# Interface chemistry of a nanobody designed against an MqsR family toxin

The target is a bacterial MqsR family toxin from a type II toxin-antitoxin system.

Target sequence: MEKRKPHYGLDALKMLLLHESTRIVTRSGRLGAAMLGYFDDEAMVSRVIRLVPREFYKSMTTYGNSRIWQDVYRTKDGNVGIYVKLQKSLDGKGVIISFKPLDEEVV

Starting nanobody, numbered sequentially along the chain: QVQLQESGGGLVQAGGSLRLSCAASGNDFSRYIFGWYRQAPGKERELVASITRYGRGAYADSVKGRFTISRDNAKNTVYLQMNSLKPEDTAVYYCAAVENDDDDDDYDYDDANLYWGQGTQVTVSS

All structures and binding outcomes described here are computed rather than measured.

## The CDR1 and CDR3 surfaces

The G35L+Y107S candidate is predicted to bind far worse than the starting nanobody, which remains the working design. Binder G35 originally grazes target M15, and binder Y107 grazes target H7; the candidate cannot be placed reliably. Leucine may crowd a space suited to glycine, but the swaps are not tested separately.

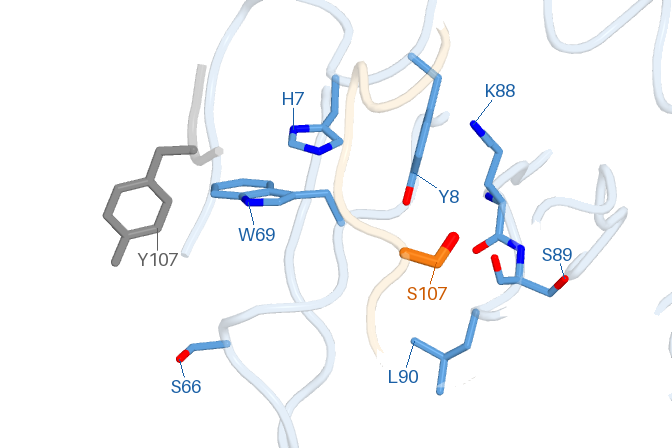
Y107S overlaid on the earlier pose near target H7, Y8 and W69, with the old side chain gray, the new one orange and target residues blue. Here and below, any dashes link polar atoms that lie close in one sampled model; the description keeps to bonds found in a majority of the models.

In silico, N100T looks like a downgrade. Asparagine in CDR3 lightly touches target L16, T22, D91 and G92, whereas threonine holds no consistent contact, perhaps because its shorter, branched side chain lacks the reach.

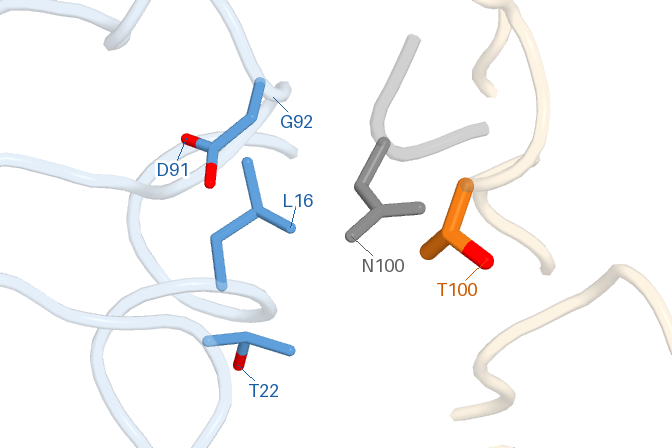
N100T beside target L16, T22, D91 and G92.

For this nanobody, I33P is expected to hinder binding severely. The CDR1 isoleucine rests against target T22, and with proline no dependable complex emerges. Proline restricts the backbone and lacks an amide hydrogen, so it may distort the loop.

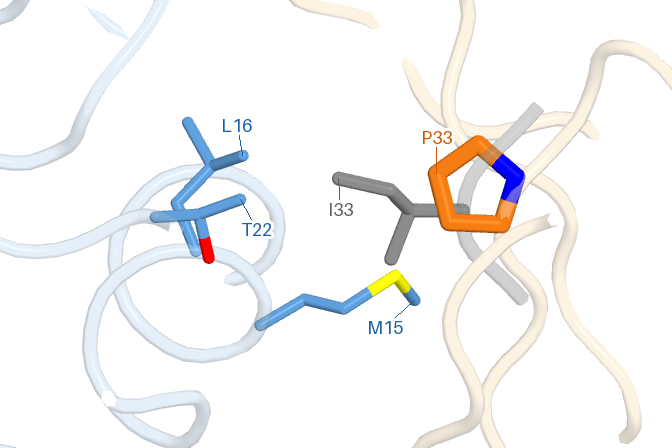
I33P near target M15, L16 and T22.

The predicted outcome of V98L+Y107K is a gain of affinity, and it becomes the working design. Binder V98 lies against target M15, while the longer leucine also reaches L16, plausibly covering more of this hydrophobic helix surface. Binder position 107 still only brushes target H7. Nearby, the binder's D108 backbone gains hydrogen bonds to target K3 and H7, and its D110 backbone pairs with that of H7. Neither swap can be credited alone.

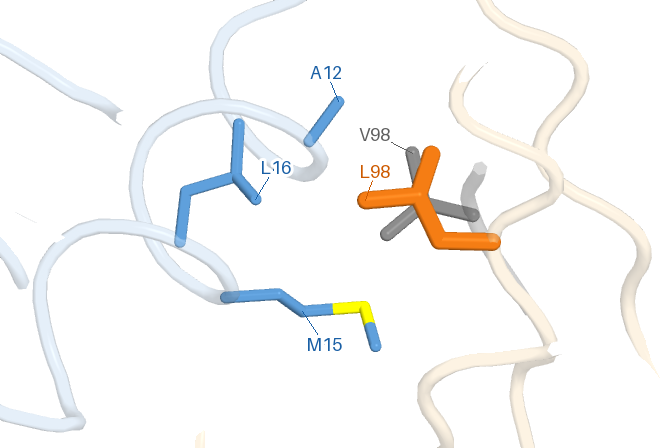
V98L beside target A12, M15 and L16.

The modelled L114Y candidate looks like a much worse binder than the working design. Packing at this position shifts from target D11 to A12. Binder D110 gains a salt bridge to target K5, but the backbone hydrogen bonds of binder D108 and D110 disappear, suggesting that the bulky ring displaces CDR3.

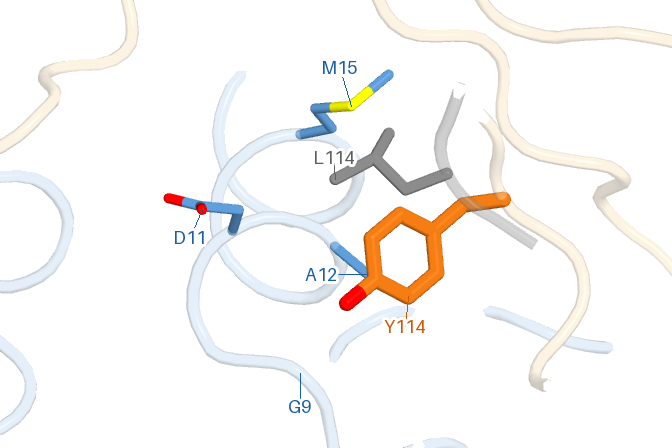
L114Y among target G9, D11, A12 and M15.

## CDR2 and the neighboring loops

Evaluated computationally, T52D looks like an upgrade and joins the working design. Threonine leans on target H19, whereas aspartate hydrogen-bonds to target S21, whose hydroxyl is a natural partner for a carboxylate. The binder's R56 backbone also gains a hydrogen bond to target H19, and the starting salt bridge between binder E44 and target R54 reappears.

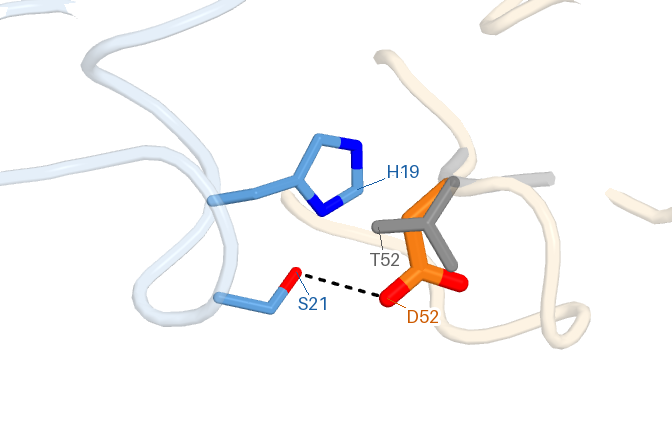
T52D beside target H19 and S21.

G57P+D108T is predicted to be roughly neutral for binding and is not retained. Proline, like glycine, only skims target H19, while binder T108 hydrogen-bonds to target K3 through its backbone. Marginal or main-chain contacts may depend little on the side chain.

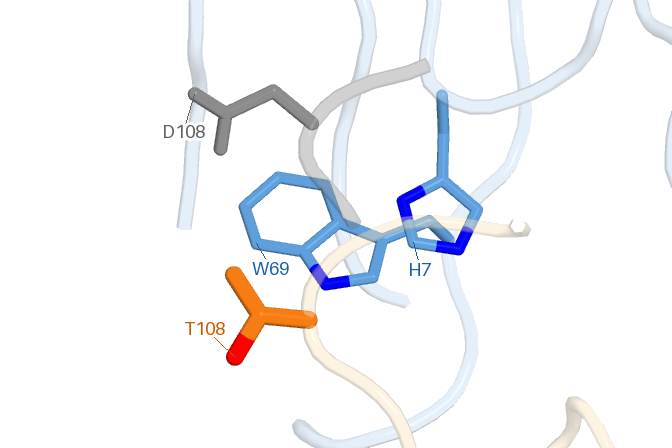
D108T near target H7 and W69, with the old binder overlaid on the new pose.

For N100Y, the prediction is essentially no change in affinity, so asparagine stays. Its light contacts with target L16 and G92 give way to tyrosine packing against L16, T22 and G92, and binder L98 gains contact with target A12. The added packing brings no evident benefit.

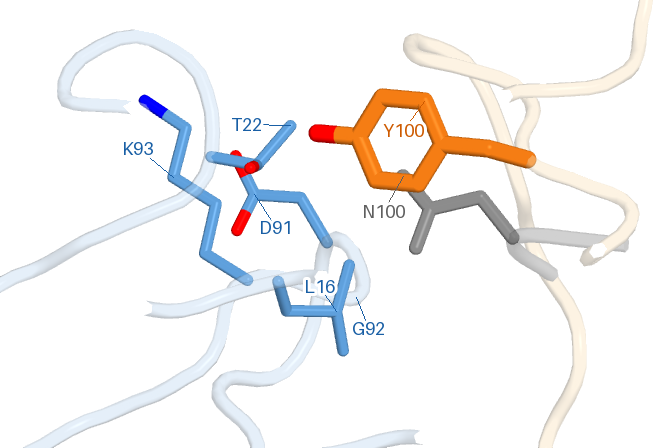
N100Y among target L16, T22, D91, G92 and K93.

The D52S+N100Y candidate is modelled as a far poorer binder than the working design. Serine sits against target H19 without aspartate's hydrogen bond to S21. Tyrosine again meets target L16 and T22, and binder L114 loses its packing against target A12. Because N100Y alone is about neutral, the comparison points to D52S, at least in this pairing.

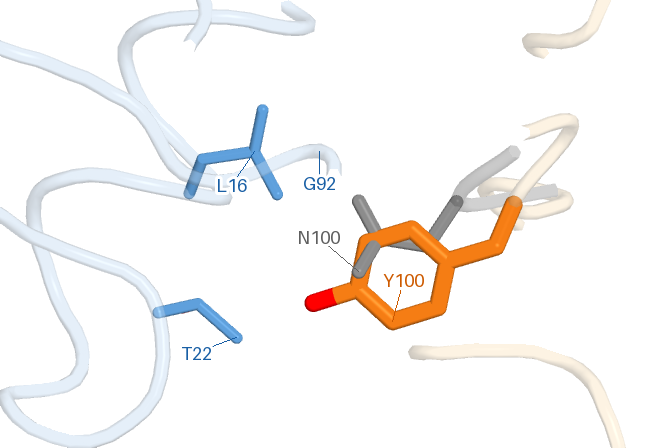
N100Y beside target L16, T22 and G92.

In silico, F34L+G35K looks like a major downgrade. Both original CDR1 residues make only glancing contact with target M15, and the candidate has no trustworthy bound arrangement. As with G35L, a large side chain may not fit in place of glycine, although losing the phenylalanine could also disturb the nanobody's fold.

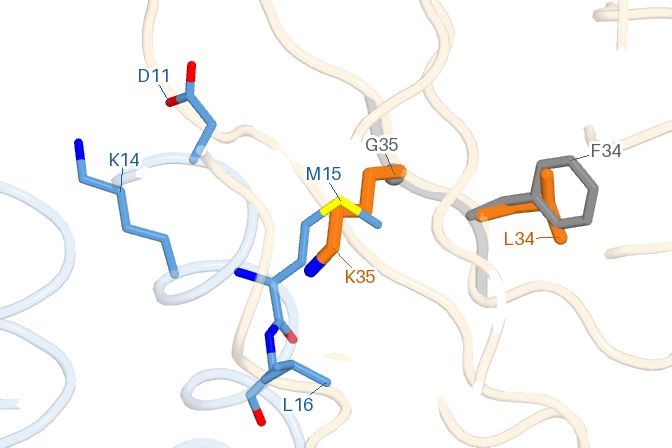
F34L+G35K overlaid on the earlier pose near target D11, K14, M15 and L16.

D52G+D104E is predicted to hinder binding greatly. Glycine gives up the hydrogen bond to target S21 and scarcely reaches H19, while neither acid at binder position 104 engages the target steadily. Removal of the D52 side chain is therefore the likelier cause, though it is not isolated.

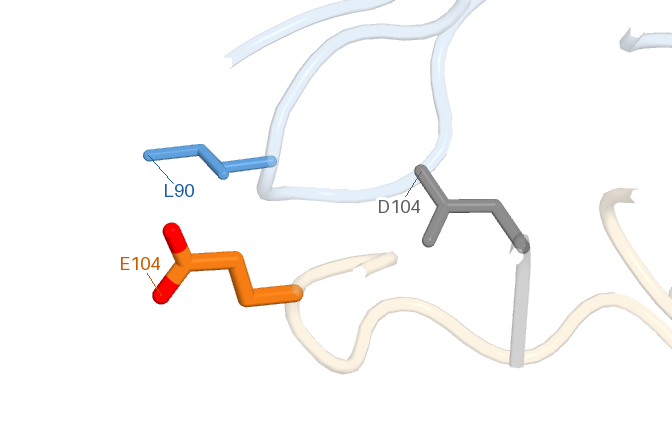
D104E near target L90, with the old binder overlaid on the new pose.

The computed outcome of I51Y is a loss of affinity. Isoleucine has no lasting target contact, and tyrosine merely grazes target H19, while binder L114 loses its packing against target A12. The local contacts do not explain the result well.

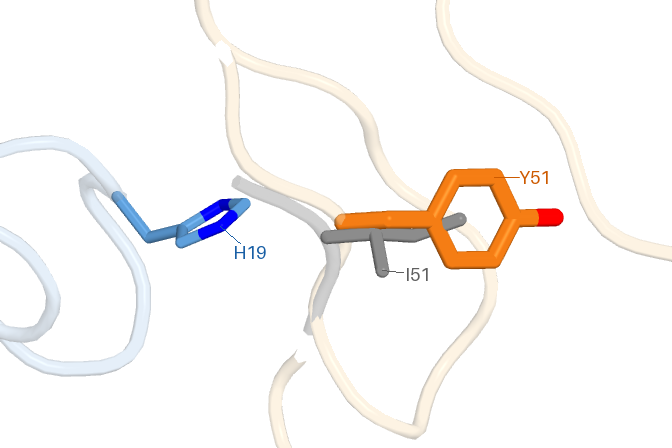
I51Y near target H19.

The D52S+R56K candidate is expected to bind worse than the working design. Lysine keeps arginine's backbone hydrogen bond to target H19, adds packing there and forms a salt bridge with target E20. Serine again lies against target H19 without bonding to S21, a loss that seems to outweigh those additions.

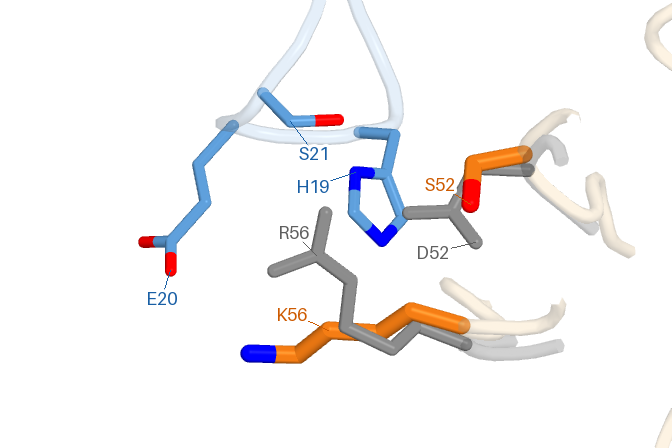
D52S+R56K beside target H19, E20 and S21.

Checked in silico, R56K+E99Y looks like an upgrade and is carried into the working design. Here lysine only brushes target H19, losing the backbone hydrogen bond, and binder A58 also stops packing against that histidine. Neither residue at binder position 99 holds a target contact. Elsewhere, binder D106 and D108 gain salt bridges to target R67 and K3, respectively. The benefit may come indirectly from a repositioned CDR3 and cannot be assigned to either swap.

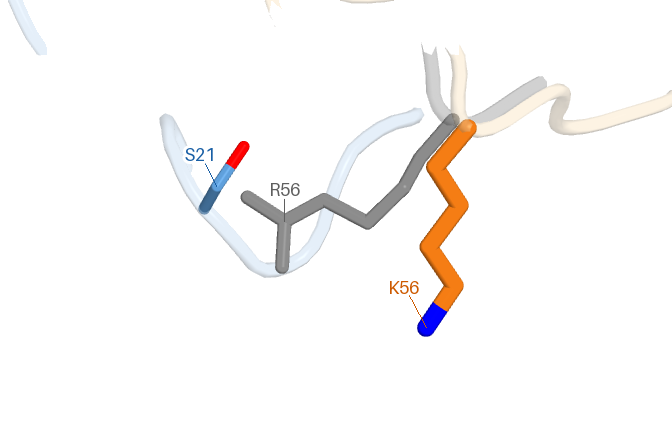
R56K near target S21.

## Contacts around target L16, H19 and T22

For this binder, A58I+N100M is predicted to impair binding sharply. Isoleucine extends alanine's contact with target L18 to H19. In the working design, binder N100 now hydrogen-bonds to target K88 and the G92 backbone; methionine trades these bonds for packing against target L16 and T22. Binder I33 and Y54 gain packing against target T22 and S21, respectively, but in the framework Y37 loses its hold on target D11, and E44 its contact with target V52. The new packing may shift the nanobody at the expense of established contacts, with either swap responsible.

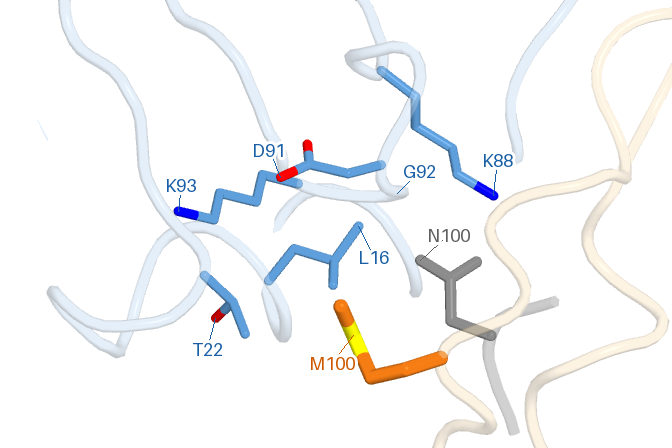
N100M among target L16, T22, K88 and G92.

For I33K+I51N, the prediction is a loss of affinity. Binder I33 now rests on target M15, and lysine extends that contact to L16, while binder position 51 stays at the edge of target H19. Binder K56 and A58 engage that histidine more closely, but binder S50 loses its hydrogen bond and packing there, and D52 loses its bond to target S21. This CDR2 rearrangement may account for the decline, and either swap could cause it.

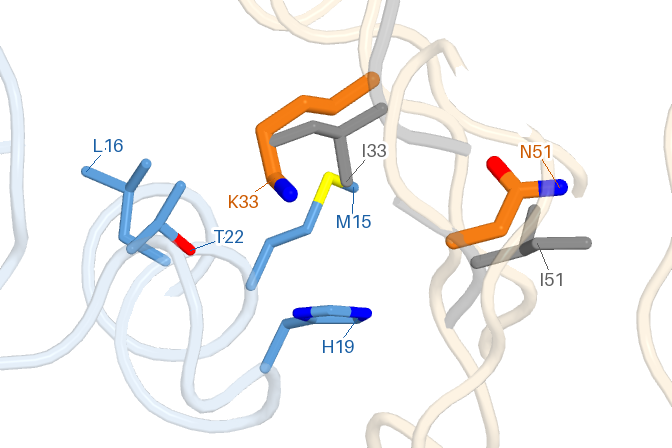
I33K+I51N near target M15, L16, H19 and T22.

## The interface as a whole

The best design carries T52D+R56K+V98L+E99Y+Y107K. It has a confidently modelled interface and is predicted to bind far better than the starting nanobody.

Final sequence: QVQLQESGGGLVQAGGSLRLSCAASGNDFSRYIFGWYRQAPGKERELVASIDRYGKGAYADSVKGRFTISRDNAKNTVYLQMNSLKPEDTAVYYCAALYNDDDDDDKDYDDANLYWGQGTQVTVSS

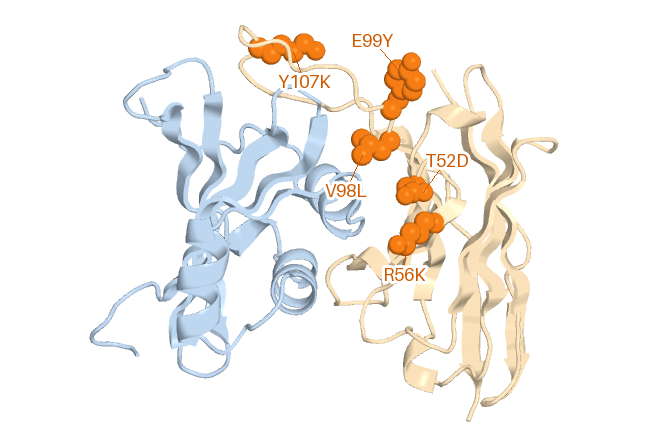
The final complex, with the target pale blue, the binder pale orange and side chains that differ from the start shown as orange spheres.

The predictions favor hydrophobic cover for the target helix spanning D11 to L18, supplied by binder I33, Y37, L47, A58, L98, L114 and W116. Polar framework contacts accompany it: binder R45 pairs with target D11, binder E44 with target R54, and binder D61 with target S46.

In CDR2, the clearest preference is aspartate at position 52, hydrogen-bonded to target S21, while binder S50 engages target H19. The favored CDR3 runs its residues 108 to 110 along target H7 to G9 and offers the acids D106, D108 and D110 to target R67, K3 and K88, respectively. Asparagine suits binder position 100, although tyrosine is tolerated in an earlier working design. Binder L98, K107, K56 and Y99 are supported only through paired swaps.

The predictions argue against proline at binder position 33, threonine at 100, tyrosine at 51 or 114 and, from combined swaps, serine or glycine at 52 and large side chains at 35. They favor extra packing only where the surrounding hydrogen bonds survive.